# Fitting a minibinder to a PemK/MazF toxin

How can a small protein grip a surface that is partly oily, partly charged and largely made of loops? Hydrophobic groups favor burial, but any polar group buried beside them needs a partner to replace the water it loses. Our target, a type II toxin-antitoxin system PemK/MazF family toxin from Bacilli, poses this problem.

Target sequence: MATKKIGYQELEQGDIIFVSLNPTKGHEQRGHCPCIVLTKKMSYLNYMYGVAPITSKSKRFPLHIPLPEHLTTKGEVLLEHHRMIDLETREFSFVEKAPQELMEECSAKIKLLY

Starting binder, 79 residues: MSIKELIKKIAETGDEKYVIELAEEVRKKSPDPREKKALFISIAEENPEGWGVNENGEPVPLPEILKKLQKKHPKFFSQ

Structure prediction before any mutation:
């Protein structure tokens, strides 16, 4: 696996990461989960990032956005599960960057939740 | 189109235009984005076989799904 350690301040919109999500609600997930960074850098809250989990299970739901087949990460982005997390305090590793076309689709559809 | 009818169209077609319309109708019932997000999570979760058809290509039993959604989120189904 071609992962590397980077500082949270180097993360950009579209980066796919493995990150530990605290099980404050439900305990089906342990350890690191694949997530995609949805938000652009913030100059004064540079440790907070909006992320969405990626699952390998397809439900063909329109808010679940399939990853392009050329990525090493496989599955669908679960936009309805997006959340803001503090990446200064969490263990994570960088995997790869998703293409801008995917990020444009995610951004357009995430607005439906608001 | 009603929220129930829009959920049926999403299940039948998978067409994102019905998700867009659903989001607008949901906002009319509640301005709280937390309630909208909870509804969309429930919609995605109540169909364990996937939207539209199951793994055998058969239609999902939508009336049962709608009944569960109405119980969990009655505000969005009252008319």
């Amino acid at each position: 696996m071609a992962t590397k350690k980077i500082g949270y301040q180097e993360l950009e919109q579209g980066d796919i990461i493995f990150v530990s999500l605290n099980p404050t609600k439900g305990h089906e997930q342990r350890g690191h989960c694949p997530c995609i960074v949805l938000t652009k850098k913030m100059s004064y809250l540079n440790y907070m990032y909006g992320v969405a989990p990626i699952t390998s299970k397809s439900k063909r739901f329109p808010l679940h956005i399939p990853l392009p087949e050329h990525l090493t990460t496989k599955g669908e982005v679960l936009l309805e599960h997006h959340r803001m997390i503090d990446l200064e305090t969490r263990e994570f590793s960088f995997v790869e960057k998703a293409p801008q076309e995917l990020m444009e689709e995610c951004s357009a559809k995430i607005k439906l939740l608001y | 189109m009603s929220i129930k009818e829009l959920i049926k169209k999403i299940a039948e077609t998978g067409d994102e235009k019905y998700v867009i319309e659903l989001a607008e109708e949901v906002r009319k019932k509640s301005p709280d984005p937390r309630e909208k997000k909870a509804l969309f999570i429930s919609i995605a979760e109540e169909n364990p076989e996937g939207w539209g058809v199951n793994e055998n290509g058969e239609p999902v039993p939508l009336p049962e799904i709608l009944k569960k959604l109405q119980k969990k989120h009655p505000k969005f189904f009252s008319q």

The site includes the target's K59–L63 loop, its E80–H82 loop and its C-terminal K111–Y114. Below, target residues are always identified as such, and all others belong to the binder. Every structure here is computed, and every change in binding is a model's prediction, not a measurement. Each round mutates the best design so far, called the reference.

## Helix 3 and the loop after it

Q: What do I41R and I43F, both in helix 3, do to the starting design?

A: They are predicted to diminish binding, and the model cannot place the variant reliably. In the reference, I41 rests against target E80 and H81, and I43 against target F61. The larger replacements may crowd these spots.

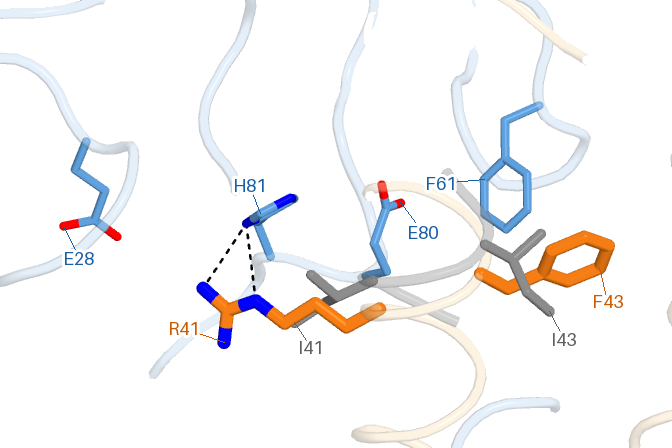
I41R and I43F near target F61, E80 and H81, with old side chains gray, new ones orange and target residues blue. Only one of the repeated predictions is pictured each time, with dashes for its possible hydrogen bonds; the text follows the consensus of the predictions, so the two can differ.

Q: What about K37L in helix 3, with W51Q in the loop?

A: The pair is predicted to diminish binding, again with an uncertain placement. K37 donates a hydrogen bond to the backbone of target H82, which leucine's side chain cannot do. W51 lies against target F61, and glutamine has no ring to offer there. Either loss could matter.

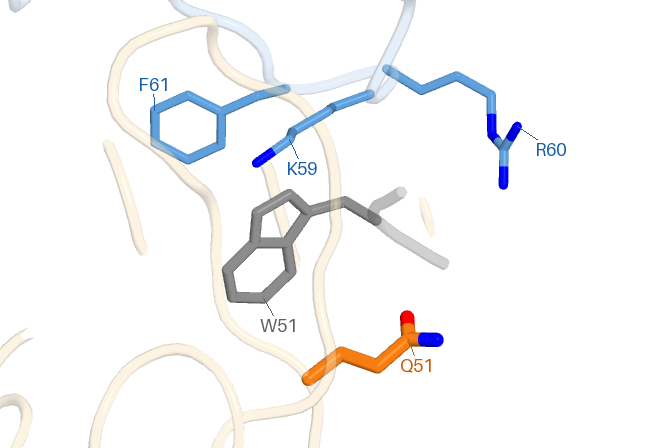
W51Q, overlaid on the earlier design's pose, beside target K59, R60 and F61.

Q: Suppose we make K37Q, along with V53Q in the loop?

A: This is predicted to boost binding greatly, and becomes the reference. Q37 bonds to the backbone of target E80 as well as H82, plausibly because an amide both donates and accepts hydrogen bonds. Q53 keeps valine's main-chain bond to target R60.

Elsewhere, R27 now bonds to the backbone of target K111 and leans on target Y114, while K36 leaves target L112 and L113 for the backbone of target Y114. Neither mutation can take sole credit.

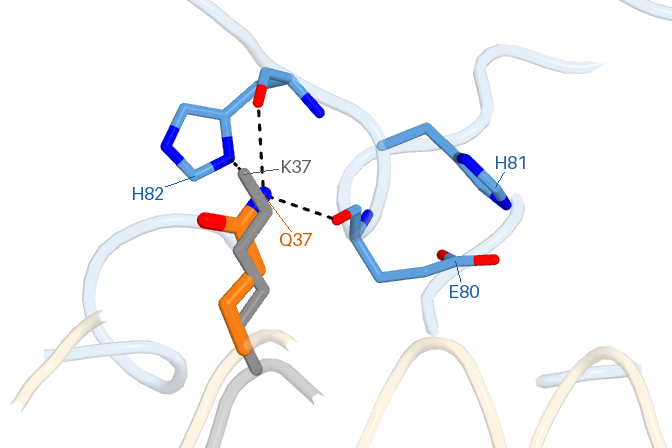
K37Q beside target E80, H81 and H82.

Q: How does the loop respond to G50S and Q53L?

A: Predicted binding diminishes sharply. S50 only grazes target K59, and L53 has no lasting contact. The main-chain bonds from A44 and W51 to target K59 disappear, as does R27's bond to target K111. Glycine allows unusual backbone angles, so replacing it may reshape the loop.

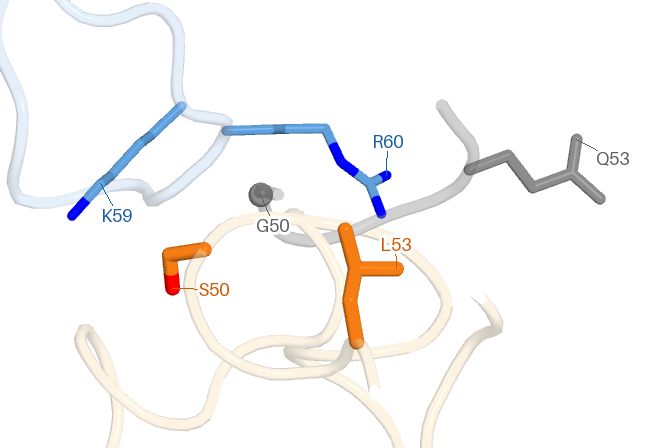
G50S and Q53L near target K59 and R60.

Q: What happens with K36I and A44W in helix 3?

A: They are predicted to diminish binding severely, leaving no dependable arrangement of the complex. Isoleucine cannot reproduce K36's bond to target Y114. A44 sits against target F61 with its backbone bonded to target K59, where tryptophan may not fit.

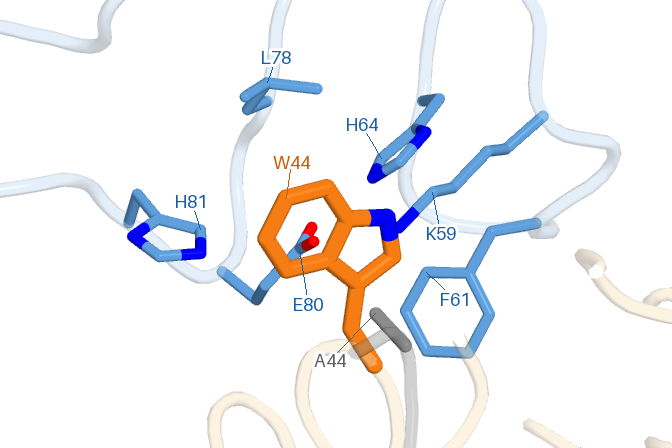
A44W among target K59, F61, H64, L78, E80 and H81.

Q: Does shortening one helix 3 side chain, E45D, matter?

A: Yes, it is predicted to boost binding, and joins the reference. E45 only brushes target K59 and H81, whereas D45 hydrogen-bonds to that histidine. The shorter side chain seems to position its carboxylate well enough to offset the nearby negative charge of target E80.

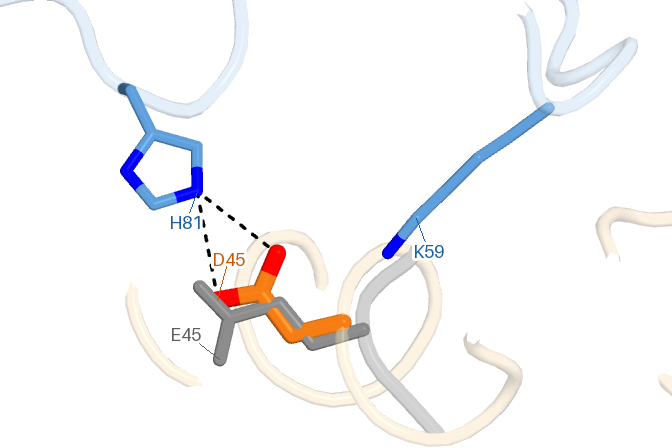
E45D beside target K59 and H81.

## Helix 2

Q: What follows from E16A and V19I?

A: Together they are predicted to boost binding, and both are carried forward. A16 gives up a salt bridge with target K109 and lightly meets target P62. I19 covers target P62 and L63 as valine does, and I10 in helix 1 comes to rest on that proline. Snugger hydrophobic contact may outweigh the lost ion pair.

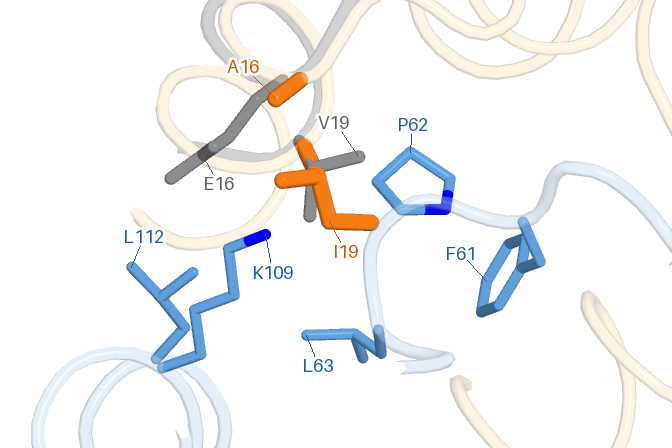
V19I and E16A near target P62, L63, K109 and L112.

## The binder facing the target's two loops

Q: Can Q37R and W51F stand in for the current residues?

A: The model predicts that they diminish binding substantially. F51 preserves tryptophan's contacts. R37 still bonds to the backbone of target E80 and H82, but loses Q37's bond to the histidine side chain. R27 also leaves target K111 and Y114, and I41 leaves target H81, suggesting a shift across the interface.

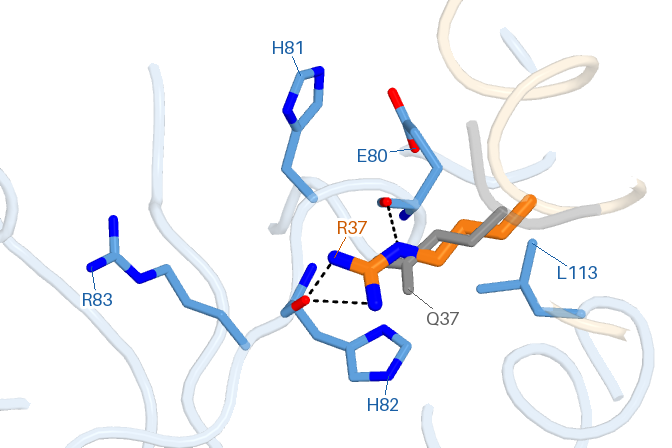
Q37R beside target E80, H81, H82 and R83.

Q: What do we get from P48M and W51E in the loop?

A: We get diminished predicted binding. M48 gains a main-chain bond and side-chain contact with target K59, which proline only skims. However, E51 no longer holds target K59, R60 or F61, and the backbone bonds from A44 and Q53 vanish. The aromatic ring probably helps seat this whole stretch.

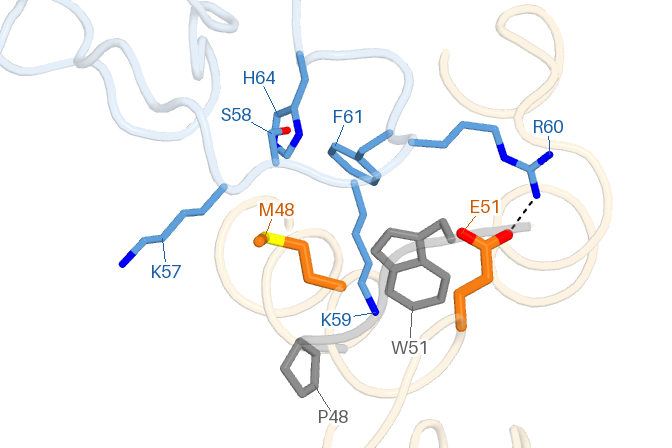
P48M and W51E near target K59, R60 and F61.

Q: And Q37E with A44Y?

A: These are predicted to diminish binding steeply, with no trustworthy placement. Glutamate lacks glutamine's hydrogen-bond donor and would put negative charge near target E80. Tyrosine, like tryptophan, may be too bulky for alanine's place between target F61 and E80.

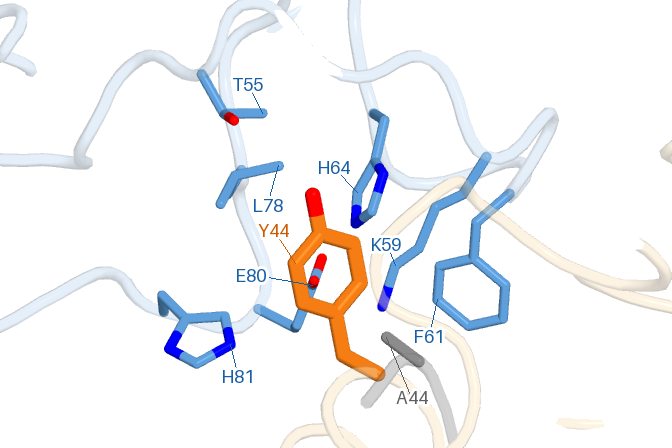
A44Y, overlaid on the earlier design's pose, among target K59, F61, E80 and H81.

## The two ends of the interface

Q: What is the effect of R27Q in helix 2, with G50D in the loop?

A: The combination is predicted to diminish binding. Q27 loses arginine's bond to target K111 and scarcely reaches target Y114. D50 forms a salt bridge with target K59, and E12's backbone bonds to target R60. Yet W51's main-chain bond to target K59 and Q53's to target R60 are lost, so the new ion pair may come at the expense of loop geometry.

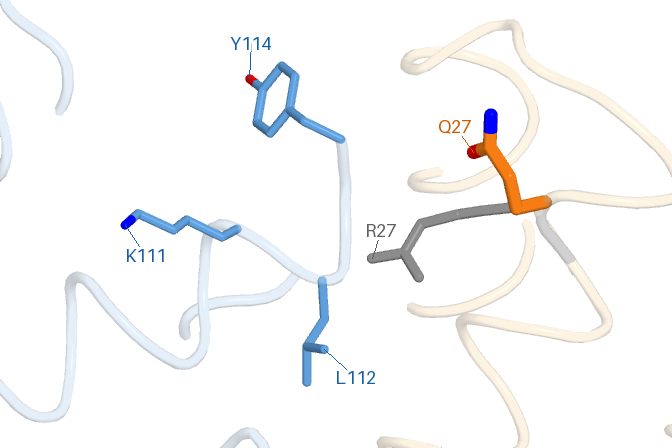
R27Q beside target K111, L112 and Y114.

Q: How do D45P and Q53M fare?

A: Predicted binding is greatly diminished. P45 loses the bond to target H81, M53 drifts from target R60, and A44 and W51 lose their backbone bonds to target K59. Proline lacks a backbone NH and may distort helix 3.

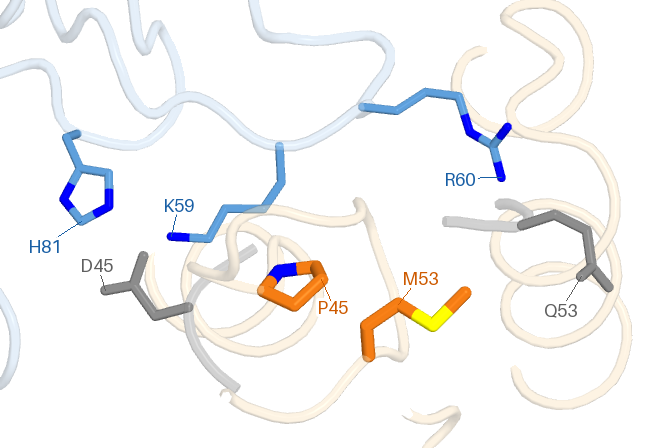
D45P and Q53M near target K59, R60 and H81.

Q: What about P33G in helix 3, with E49D in the loop?

A: They are predicted to diminish binding by a wide margin. Glycine abandons proline's contact with the ring of target Y114, while D49, unlike the loosely engaged E49, forms a salt bridge with target K57. Hydrophobic contacts also rearrange: I19 leaves target L63, and I20 trades target L112 for P62. Added flexibility at position 33 might let the helices slip.

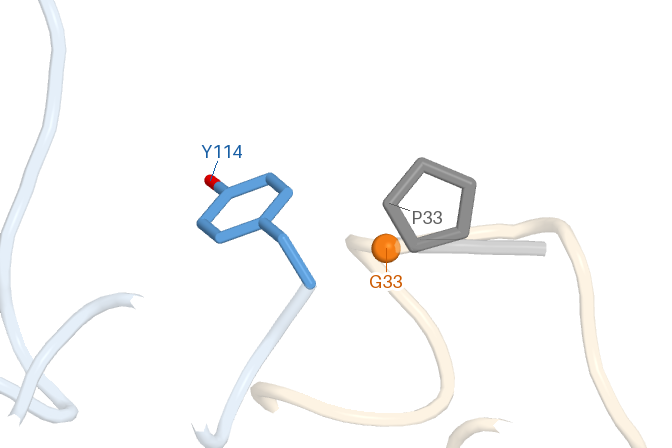
P33G beside target Y114.

## The hydrophobic center and its edges

Q: What if we restore valine with I19V and add a hydroxyl with F40Y?

A: That is predicted to diminish binding. V19 still meets target P62 and L63, and Y40 still meets target L63 and L113. R27's bond moves from target K111 to L112, and those from K36 and Q53 are lost. A hydroxyl among leucines may be costly, though the smaller valine could also contribute.

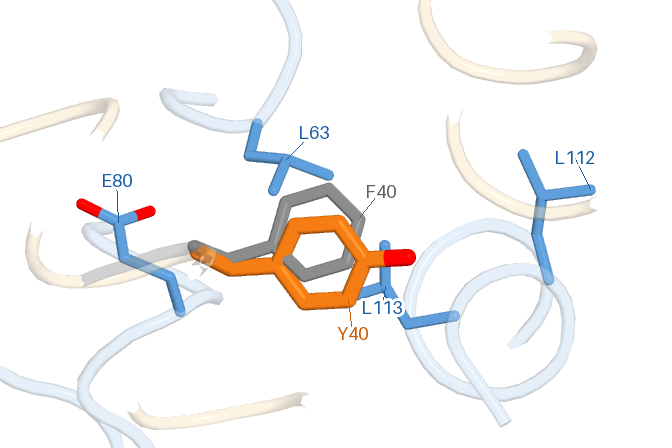
F40Y among target L63, E80, L112 and L113.

Q: What does R27L do on its own?

A: It is predicted to diminish binding dramatically. L27 keeps neither the bond to target K111 nor the contact with target Y114, and Q53's distant bond to target R60 also goes. Since glutamine falls short here too, arginine's reach and its hydrogen-bonding tip probably both matter.

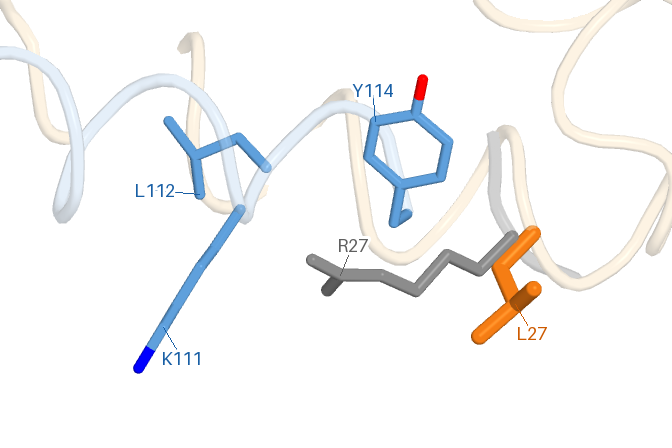
R27L beside target K111, L112 and Y114.

Q: Does reversing a loop charge, E49K, make a difference?

A: Predicted binding is essentially unchanged, and the reference stays. Glutamate and lysine alike only skirt target R60, probably too loosely for their charge to count.

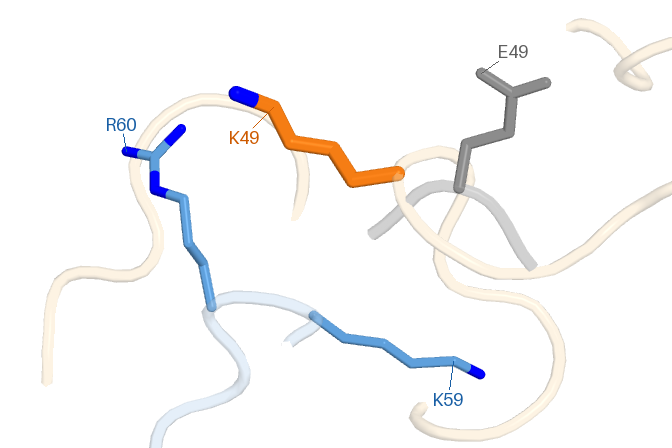
E49K near target K59 and R60.

## What this target wants

The best design carries E16A, V19I, K37Q, E45D and V53Q. It is predicted to bind far better than the starting design, with a confidently modelled interface.

Final sequence: MSIKELIKKIAETGDAKYIIELAEEVRKKSPDPREKQALFISIADENPEGWGQNENGEPVPLPEILKKLQKKHPKFFSQ

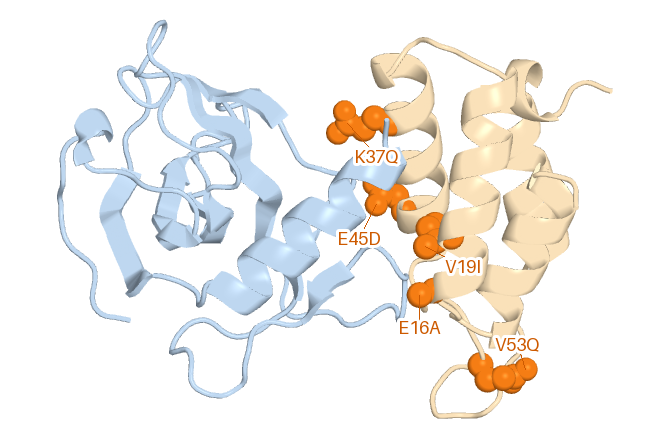
The final complex, with the target pale blue, the binder pale orange and side chains that differ from the start as orange spheres.

The predictions favor a hydrophobic center: I10, I19, I20, A23, F40, I41 and I43, spread over target F61, P62, L63, L112, L113 and the edge of the E80–H82 loop. Position 16 can be small and uncharged.

Around that center, they favor polar side chains of the right reach. R27 and K36 bond to the target's C-terminal backbone while P33 rests on target Y114. Q37's neutral amide and D45's short carboxylate engage target E80–H82. The evidence is most direct for R27 and D45, whose positions are tested by single mutations.

At target K59–F61, the predictions favor a small A44, a flexible G50, an aromatic W51 and Q53, which together appear to support a run of main-chain hydrogen bonds. Position 49 accepts either charge.

They disfavor shortening R27 and, judging from paired mutations, bulk at 44, glycine at 33, proline at 45, a hydroxyl at 40 and polar replacements for W51. Above all, avoid gaining a peripheral salt bridge at the cost of hydrophobic contact or backbone hydrogen bonds.